Design review of a minibinder against RimM

Target, ribosome maturation factor RimM from Actinomycetota: MDVVVGRLGRPHGVHGEISVEVRTDDPENRFAIGAKITLKETNQVLTVAATRWHLSRLLIKFEEIQDRTQVDKVRGKLLVVEVDPSQTPTGNNEFYEFQLIDLEVFNQKNEKLGVVKEVLPGSAQALIVVKTPENKEVMVPFVNQLVPEVNIKNKRIVMNPPSGLFDEENAEDAR

Starting binder, 67 residues: MSKKKLSARELREFLREFARLRREFAEILRRLRKSGSPENREQYERIQKAYIEMMIEVVEAMEAFKQ

Computed backbone of the complex, before any changes:
């Protein structure tokens, strides 16, 4: 099974650096120097030669891509890795976006907050869209501080939202 | 340099205003995501990052108040 970990963006400079739209919550491990990553559209295997952050963007140089002209040929293509669907992720927050859809969402007091409806990707973090029983949508950043536990096997996610995020009507009645 | 601590009432008022804006953020993000243009994808990332930073600030303010 191939899982998307990023999308190639614009070239940066003239020496083959490419911006990457990050689609994993563990970019340090997925894009580590020496990592092998496949272009989905062509099945070409790329090897990470260098990485750096520039203004919140991840810039990667691949061994197989040496200049801006070569970058332009791969711009917009998806980066995938092959995974065994039966394996658990190796990082605390490394989850495939499709694994998060339909998980039941609880707070740390084990009270149900809703169900994951959608995951909105981002270059560094994703937003989890939770649909409440009242049909409201609440966007929660997928960070350890707000999402301390994800259990794919039990179809359960635990969140630590600030007071009022899920229940804005009761924020006034906390007496 | 140090942020002023908020009272419980001030924090709840801030959370109420933030909650009102989140639906607008979601709608904007969805429209920008549907567009294929590079400019709209860049705007998507900026707005998403801003929302995440605001949410983290809210959480930190609430943690500071809890003491």
């Amino acid at each position: 099974m191939d899982v998307v970990v990023g999308r190639l963006g614009r070239p940066h400079g003239v020496h083959g650096e490419i911006s990457v739209e990050v689609r994993t919550d563990d970019p340090e491990n997925r894009f580590a120097i020496g990592a092998k990553i496949t272009l989905k559209e062509t099945n070409q295997v790329l090897t990470v030669a260098a990485t750096r952050w520039h203004l919140s963007r991840l810039l990667i140089k691949f061994e197989e891509i040496q200049d801006r002209t070569q970058v332009d040929k791969v711009r917009g293509k998806l980066l995938v890795v092959e995974v065994d669907p039966s394996q658990t992720p190796t990082g605390n927050n490394e989850f495939y976006e499709f694994q998060l859809i339909d998980l039941e969402v609880f707070n740390q007091k084990n009270e149900k907050l809703g169900v994951v409806k959608e995951v909105l990707p981002g270059s560094a973090q994703a937003l989890i869209v939770v649909k409440t029983p009242e049909n409201k949508e609440v966007m929660v950043p997928f960070v350890n501080q707000l999402v301390p536990e994800v259990n794919i096997k039990n179809k359960r996610i635990v969140m630590n939202p600030p007071s009022g995020l899920f229940d804005e009507e009761n924020a006034e009645d906390a007496r | 340099m140090s942020k002023k601590k908020l009272s419980a009432r001030e924090l709840r008022e801030f959370l109420r205003e933030f909650a009102r804006l989140r639906r607008e953020f979601a709608e904007i993000l969805r429209r920008l995501r549907k567009s294929g243009s590079p400019e709209n994808r860049e705007q998507y990332e900026r707005i998403q990052k801003a929302y995440i930073e605001m949410m983290i600030e809210v959480v930190e303010a609430m943690e500071a108040f809890k003491q």

The site lay mostly on RimM's strands and loops between Lys117 and Glu172, and the binder met it with two helices. The target offered nonpolar side chains (Leu120, Leu127, Met139, Pro141, Leu146, Pro162, Leu165), acidic ones (Glu118, Glu137, Glu168) and exposed backbone. All structures and binding outcomes here were computed from models of the complex, not measured.

1. The first step changed the binder's glutamine 48 to arginine. In the second helix, Gln48 had hydrogen-bonded to the backbone of target Leu120 and Pro121 and rested against Leu127. Predicted binding was about the same. Arginine touched Gly122 and bonded to the Gln125 backbone, apparently an even trade. The starting binder remained the working design.

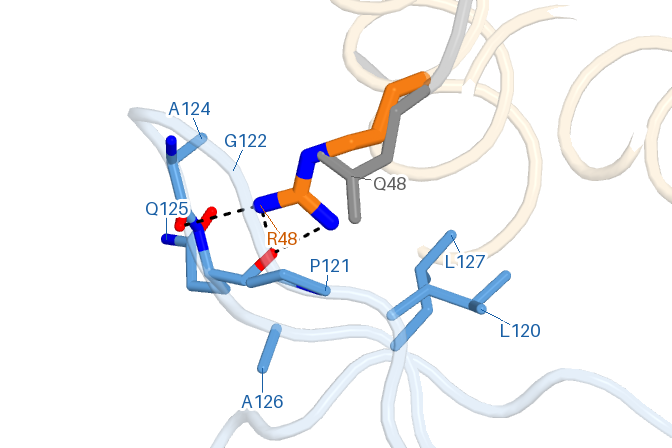
Glutamine 48 (gray, old) to arginine (orange, new), with target residues (blue) including Pro121, Gly122 and Gln125. Throughout, dashed lines are the polar contacts of just the one model drawn; some don't hold up in repeat predictions, and the text doesn't count them.

2. Glutamate 42 to tyrosine and glutamate 45 to methionine came together in the second helix. Glu42 had no steady partner, while Glu45 lay against target Ser123. The variant was predicted to bind more weakly and was dropped. It could not be placed reliably on the target, and neither change could be blamed alone.

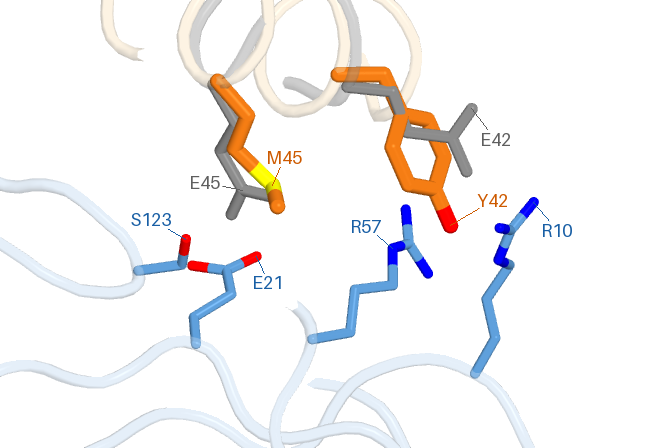
Glutamate 42 to tyrosine and glutamate 45 to methionine, overlaid on the earlier pose, with target Arg10, Glu21, Arg57 and Ser123.

3. Lysine 49, a second-helix residue with no lasting target contact, was changed to arginine. Predicted binding held about level, and lysine stayed. The variant's placement was uncertain, but retaining the charge away from the contacts plausibly altered little.

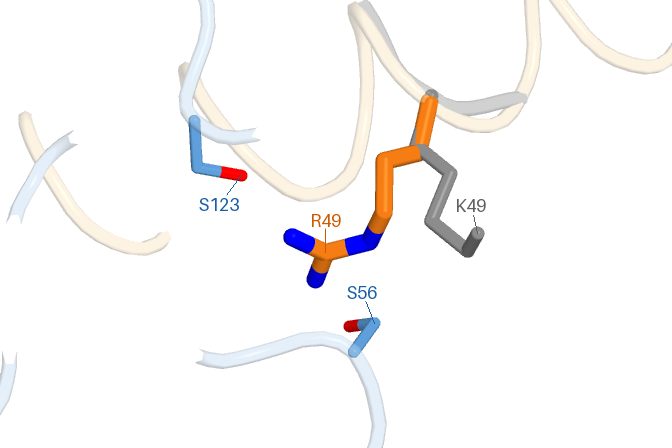
Lysine 49 to arginine, overlaid on the earlier pose, with target Ser56 and Ser123.

4. This step paired arginine 30 to tyrosine with arginine 41 to asparagine. From the first helix, Arg30 had formed salt bridges with target Glu118 and Glu137; Arg41 had no regular contact. The pair was predicted to bind more weakly and was set aside. No dependable pose emerged. Losing the salt bridges was a likely cause, though neither change was tried alone.

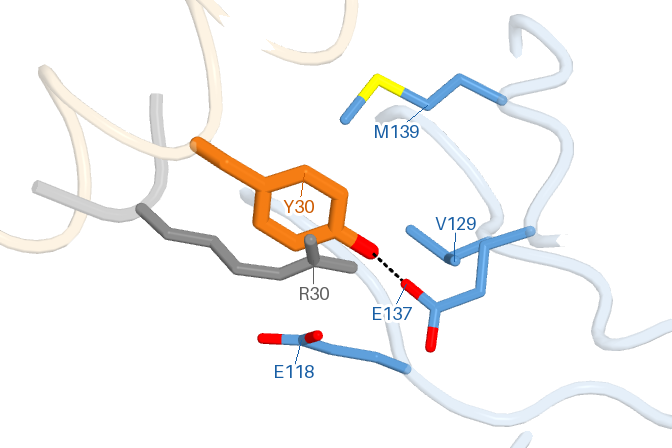
Arginine 30 to tyrosine, with target Glu118, Glu137 and Met139.

5. Arginine 33 to asparagine replaced a first-helix residue that formed a salt bridge with target Glu118, bonded to the Val119 backbone and lay against Leu120 and Pro121. Predicted binding hardly moved, so arginine stayed. Asparagine kept only the Pro121 contact, while binder Arg30 gained one with Met139. The charge at 33 therefore seemed dispensable.

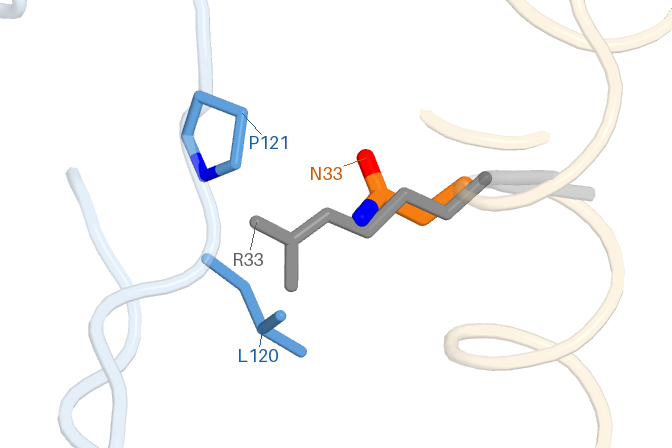
Arginine 33 to asparagine, the old binder overlaid on the new pose, with target Leu120 and Pro121.

6. Methionine 62, late in the second helix and touching target Pro162 and Ser163, was changed to glutamate. The variant was predicted to bind more tightly and became the working design. Glutamate hydrogen-bonded to both the backbone and side chain of Ser163. A carboxylate can accept bonds from an amide and a hydroxyl, which probably outweighed the contacts lost elsewhere with Pro121 and Gln145.

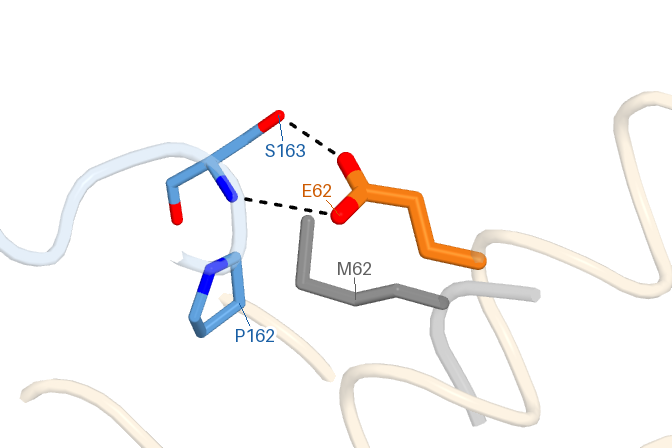
Methionine 62 to glutamate, with target Pro162 and Ser163.

7. Next came tyrosine 51 to histidine, midway along the second helix. Tyr51 had covered target Leu127 and Met139 and hydrogen-bonded to the Met139 backbone. Histidine was predicted to bind more weakly and was not kept. Its pose was unresolved, but the smaller, more polar ring probably could not both cover the patch and reach the backbone.

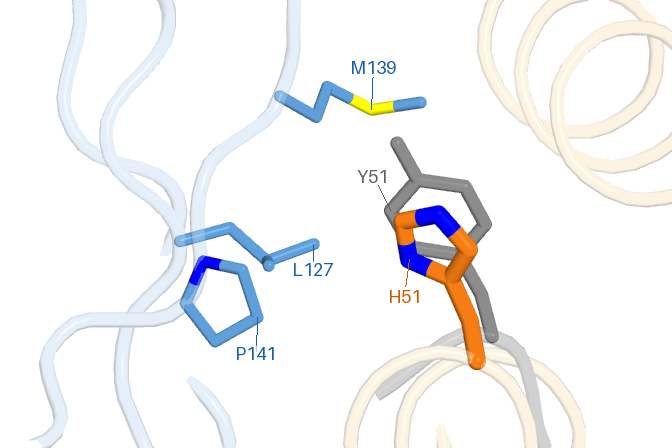
Tyrosine 51 to histidine, with target Leu127, Met139 and Pro141.

8. Valine 59, which sat against target Leu146 and Pro162, was changed to proline. This variant was predicted to bind far more weakly, and valine stayed. No reliable complex was found. Proline lacks the amide hydrogen that a helix needs, so it probably distorted the second helix where it met the target.

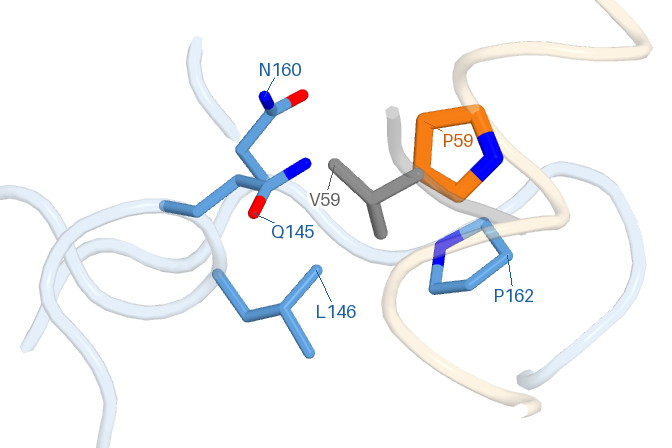
Valine 59 to proline, with target Gln145, Leu146 and Pro162.

9. Leucine 29 to phenylalanine enlarged a first-helix side chain that only grazed target Leu127 and Met139. The result was predicted to bind more weakly and was discarded. The ring reached Leu120 and Met139, but binder Arg30 lost Met139 and Val59 lost Leu146. The added bulk may have disturbed the fit of both helices.

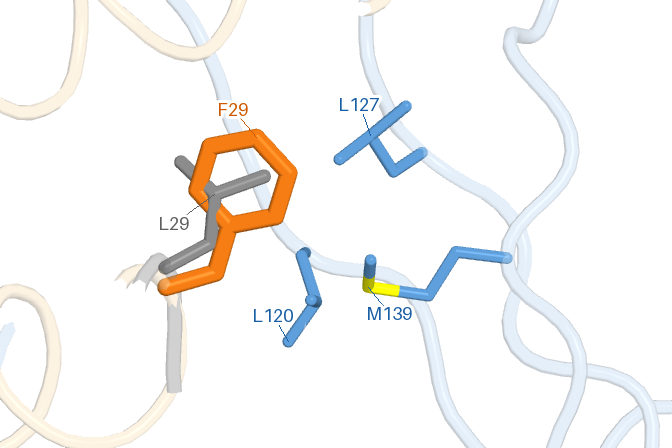
Leucine 29 to phenylalanine, the old binder overlaid on the new pose, with target Leu120, Leu127 and Met139.

10. Glutamate 62, hydrogen-bonded to target Ser163, was changed to leucine. The binder was then predicted to bind more weakly, so glutamate stayed. Leucine touched only Pro162, the pose shifted, and binder Met55 came away from Leu146 and Pro162. Like the original methionine, leucine presumably left Ser163 without a good polar partner.

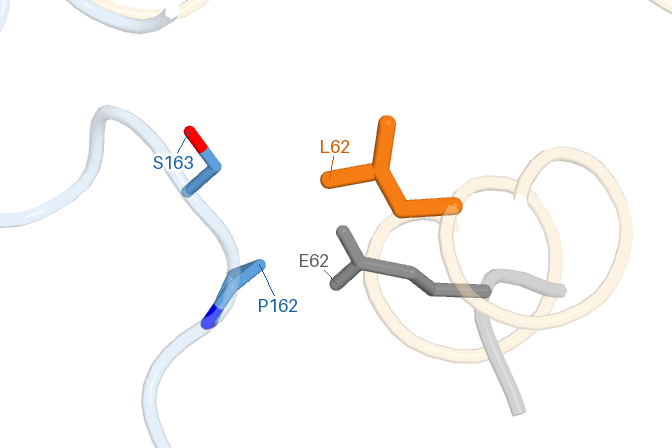
Glutamate 62 to leucine, with target Pro162 and Ser163.

11. Arginine 33 was changed to leucine. In the working design, Arg33 paired with target Glu118 and leaned on Leu120. The variant was predicted to bind more tightly and was carried forward. Leucine lay against Leu120 and Pro121, while binder Arg30 picked up the Glu118 salt bridge, despite nearing the like-charged target Lys117. Leucine probably covered this nonpolar spot better than arginine or the short, polar asparagine.

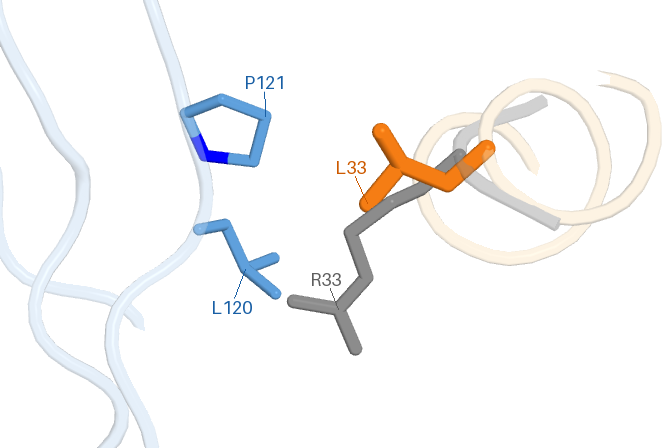
Arginine 33 to leucine, the old binder overlaid on the new pose, with target Leu120 and Pro121.

12. Tyrosine 51 to glutamate removed the ring from target Leu127 and Met139, along with the hydroxyl bonded to the Met139 backbone. This version was predicted to bind far more weakly and was dropped. Its position on the target was uncertain. Glutamate fared worse than histidine, probably because it offered no ring and brought a charge to a nonpolar surface.

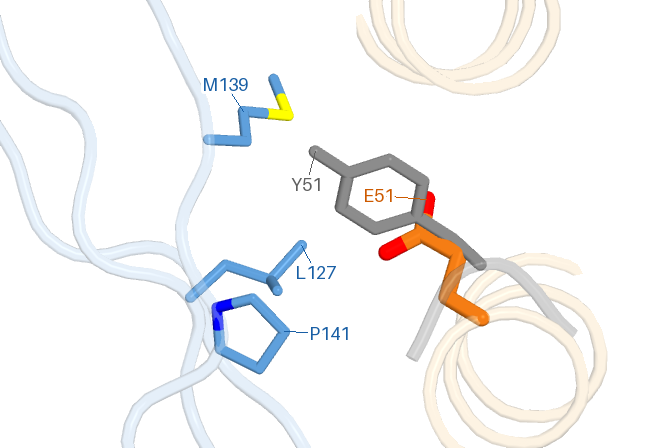
Tyrosine 51 to glutamate, overlaid on the earlier pose, with target Leu127, Met139 and Pro141.

13. Phenylalanine 18 to arginine and leucine 29 to tryptophan were combined in the first helix. Phe18 had rested on target Pro162, and Leu29 had brushed Leu127 and Met139. The combination was predicted to bind far more weakly, and neither change was kept. Arg18 found no steady partner. Trp29 reached Leu120, Leu127 and Met139, but binder Ala26 lost Met139 and Leu33 lost Pro121. Crowding at 29 and the missing ring at 18 may both have contributed.

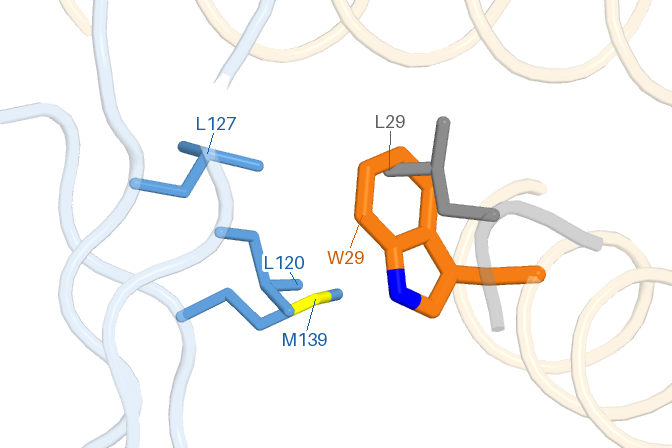
Leucine 29 to tryptophan, with target Leu120, Leu127 and Met139.

14. Glutamate 62 to arginine reversed the charge on the residue bonded to target Ser163. Arginine was predicted to bind far more weakly, and glutamate stayed. Yet Arg62 still hydrogen-bonded to the Ser163 backbone and side chain, and also touched Pro162. Binder Arg30 lost Met139 and Glu63 lost its bond to Asn160, but the contacts did not explain so large a drop. Negative charge may itself have mattered here.

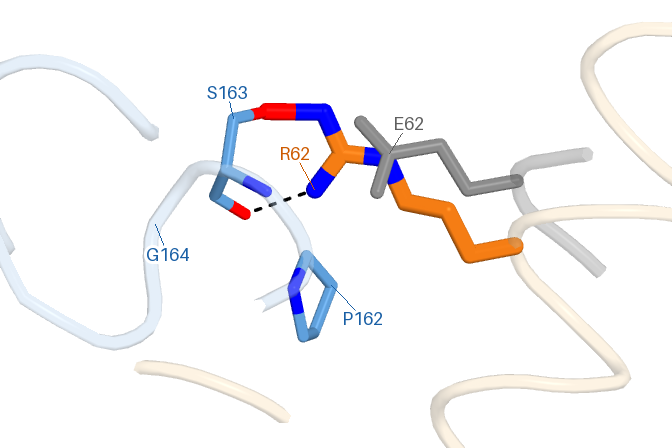
Glutamate 62 to arginine, with target Pro162, Ser163 and Gly164.

15. Methionine 55 to valine accompanied glutamate 60 to asparagine in the second helix. Met55 had touched target Pro141, Leu146, Pro162 and Leu165, while Glu60 only skimmed Gln145. The pair was predicted to bind more tightly and entered the working design. Valine kept those contacts except Leu165, and Asn60 hydrogen-bonded to Gln145. Binder Phe18 gained contact with Gly164, and Arg22 bonded to the backbone of Gly164 and Leu165. The smaller valine may have let that loop settle against the first helix, but neither change could be credited alone.

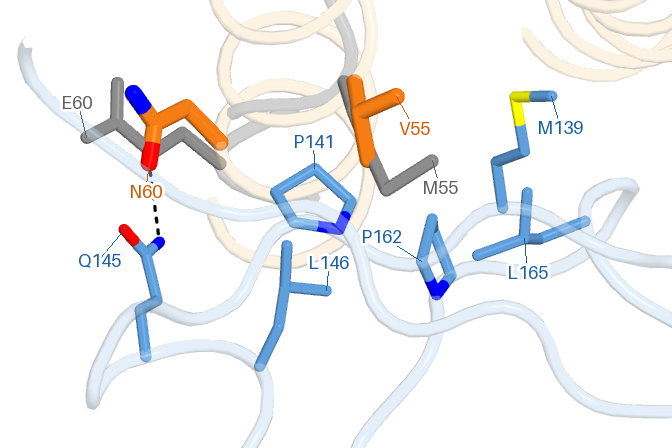
Methionine 55 to valine and glutamate 60 to asparagine, with target Pro141, Gln145, Leu146, Pro162 and Leu165.

16. Glutamine 48 to arginine was tried again, with Gln48 now bonded to the backbone of target Pro121 and Gln125 and touching Leu127. Predicted binding was essentially unchanged, and glutamine stayed. Arginine preserved those contacts and added Gly122. Either side chain seemed able to donate the hydrogen bonds this loop accepted.

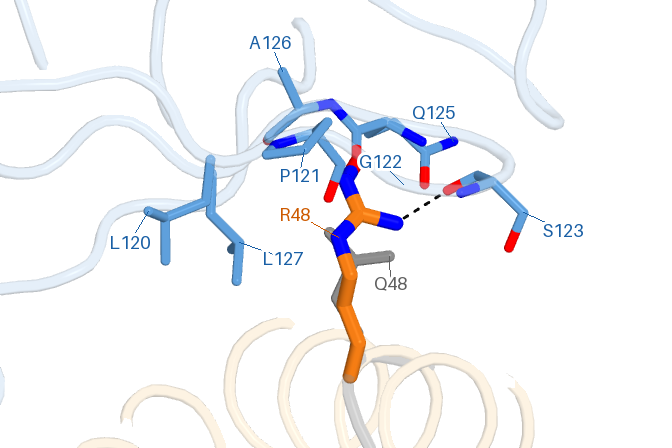
Glutamine 48 to arginine, with target Pro121, Gly122, Gln125 and Leu127.

The best design came from step 15 and carried Leu33, Val55, Asn60 and Glu62. It was predicted to bind far more tightly than the starting binder, with a confidently modelled interface.

Final binder: MSKKKLSARELREFLREFARLRREFAEILRRLLKSGSPENREQYERIQKAYIEMVIEVVNAEEAFKQ

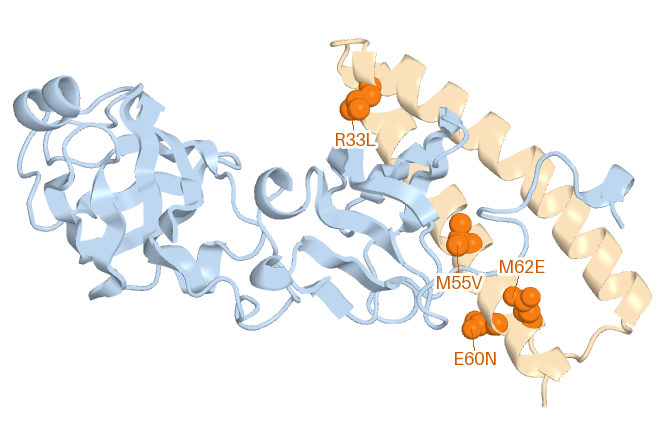
The whole final complex, with the target pale blue, the binder pale orange and side chains that differ from the start as orange spheres.

For this target, the predictions favored a nonpolar center edged with hydrogen bonds. Binder Tyr51 carried the center, with its ring over target Leu127 and Met139 and a bond to the backbone. Moderately sized aliphatic residues suited the surrounding positions: Leu29, Leu33 against target Leu120 and Pro121, and Val55 and Val59 against Leu146 and Pro162. At the edges, the models favored glutamate at 62 for target Ser163 and accepted glutamine or arginine at 48. Asn60, facing target Gln145, was supported only together with Val55. Binder Phe18, Arg22 and Arg30 looked worth keeping for their contacts with target Pro162, Glu168 and the Glu118/Glu137 pair respectively, though none was tested alone. The predictions argued against large rings at 29, histidine or glutamate at 51, proline at 59, and leucine or especially arginine at 62.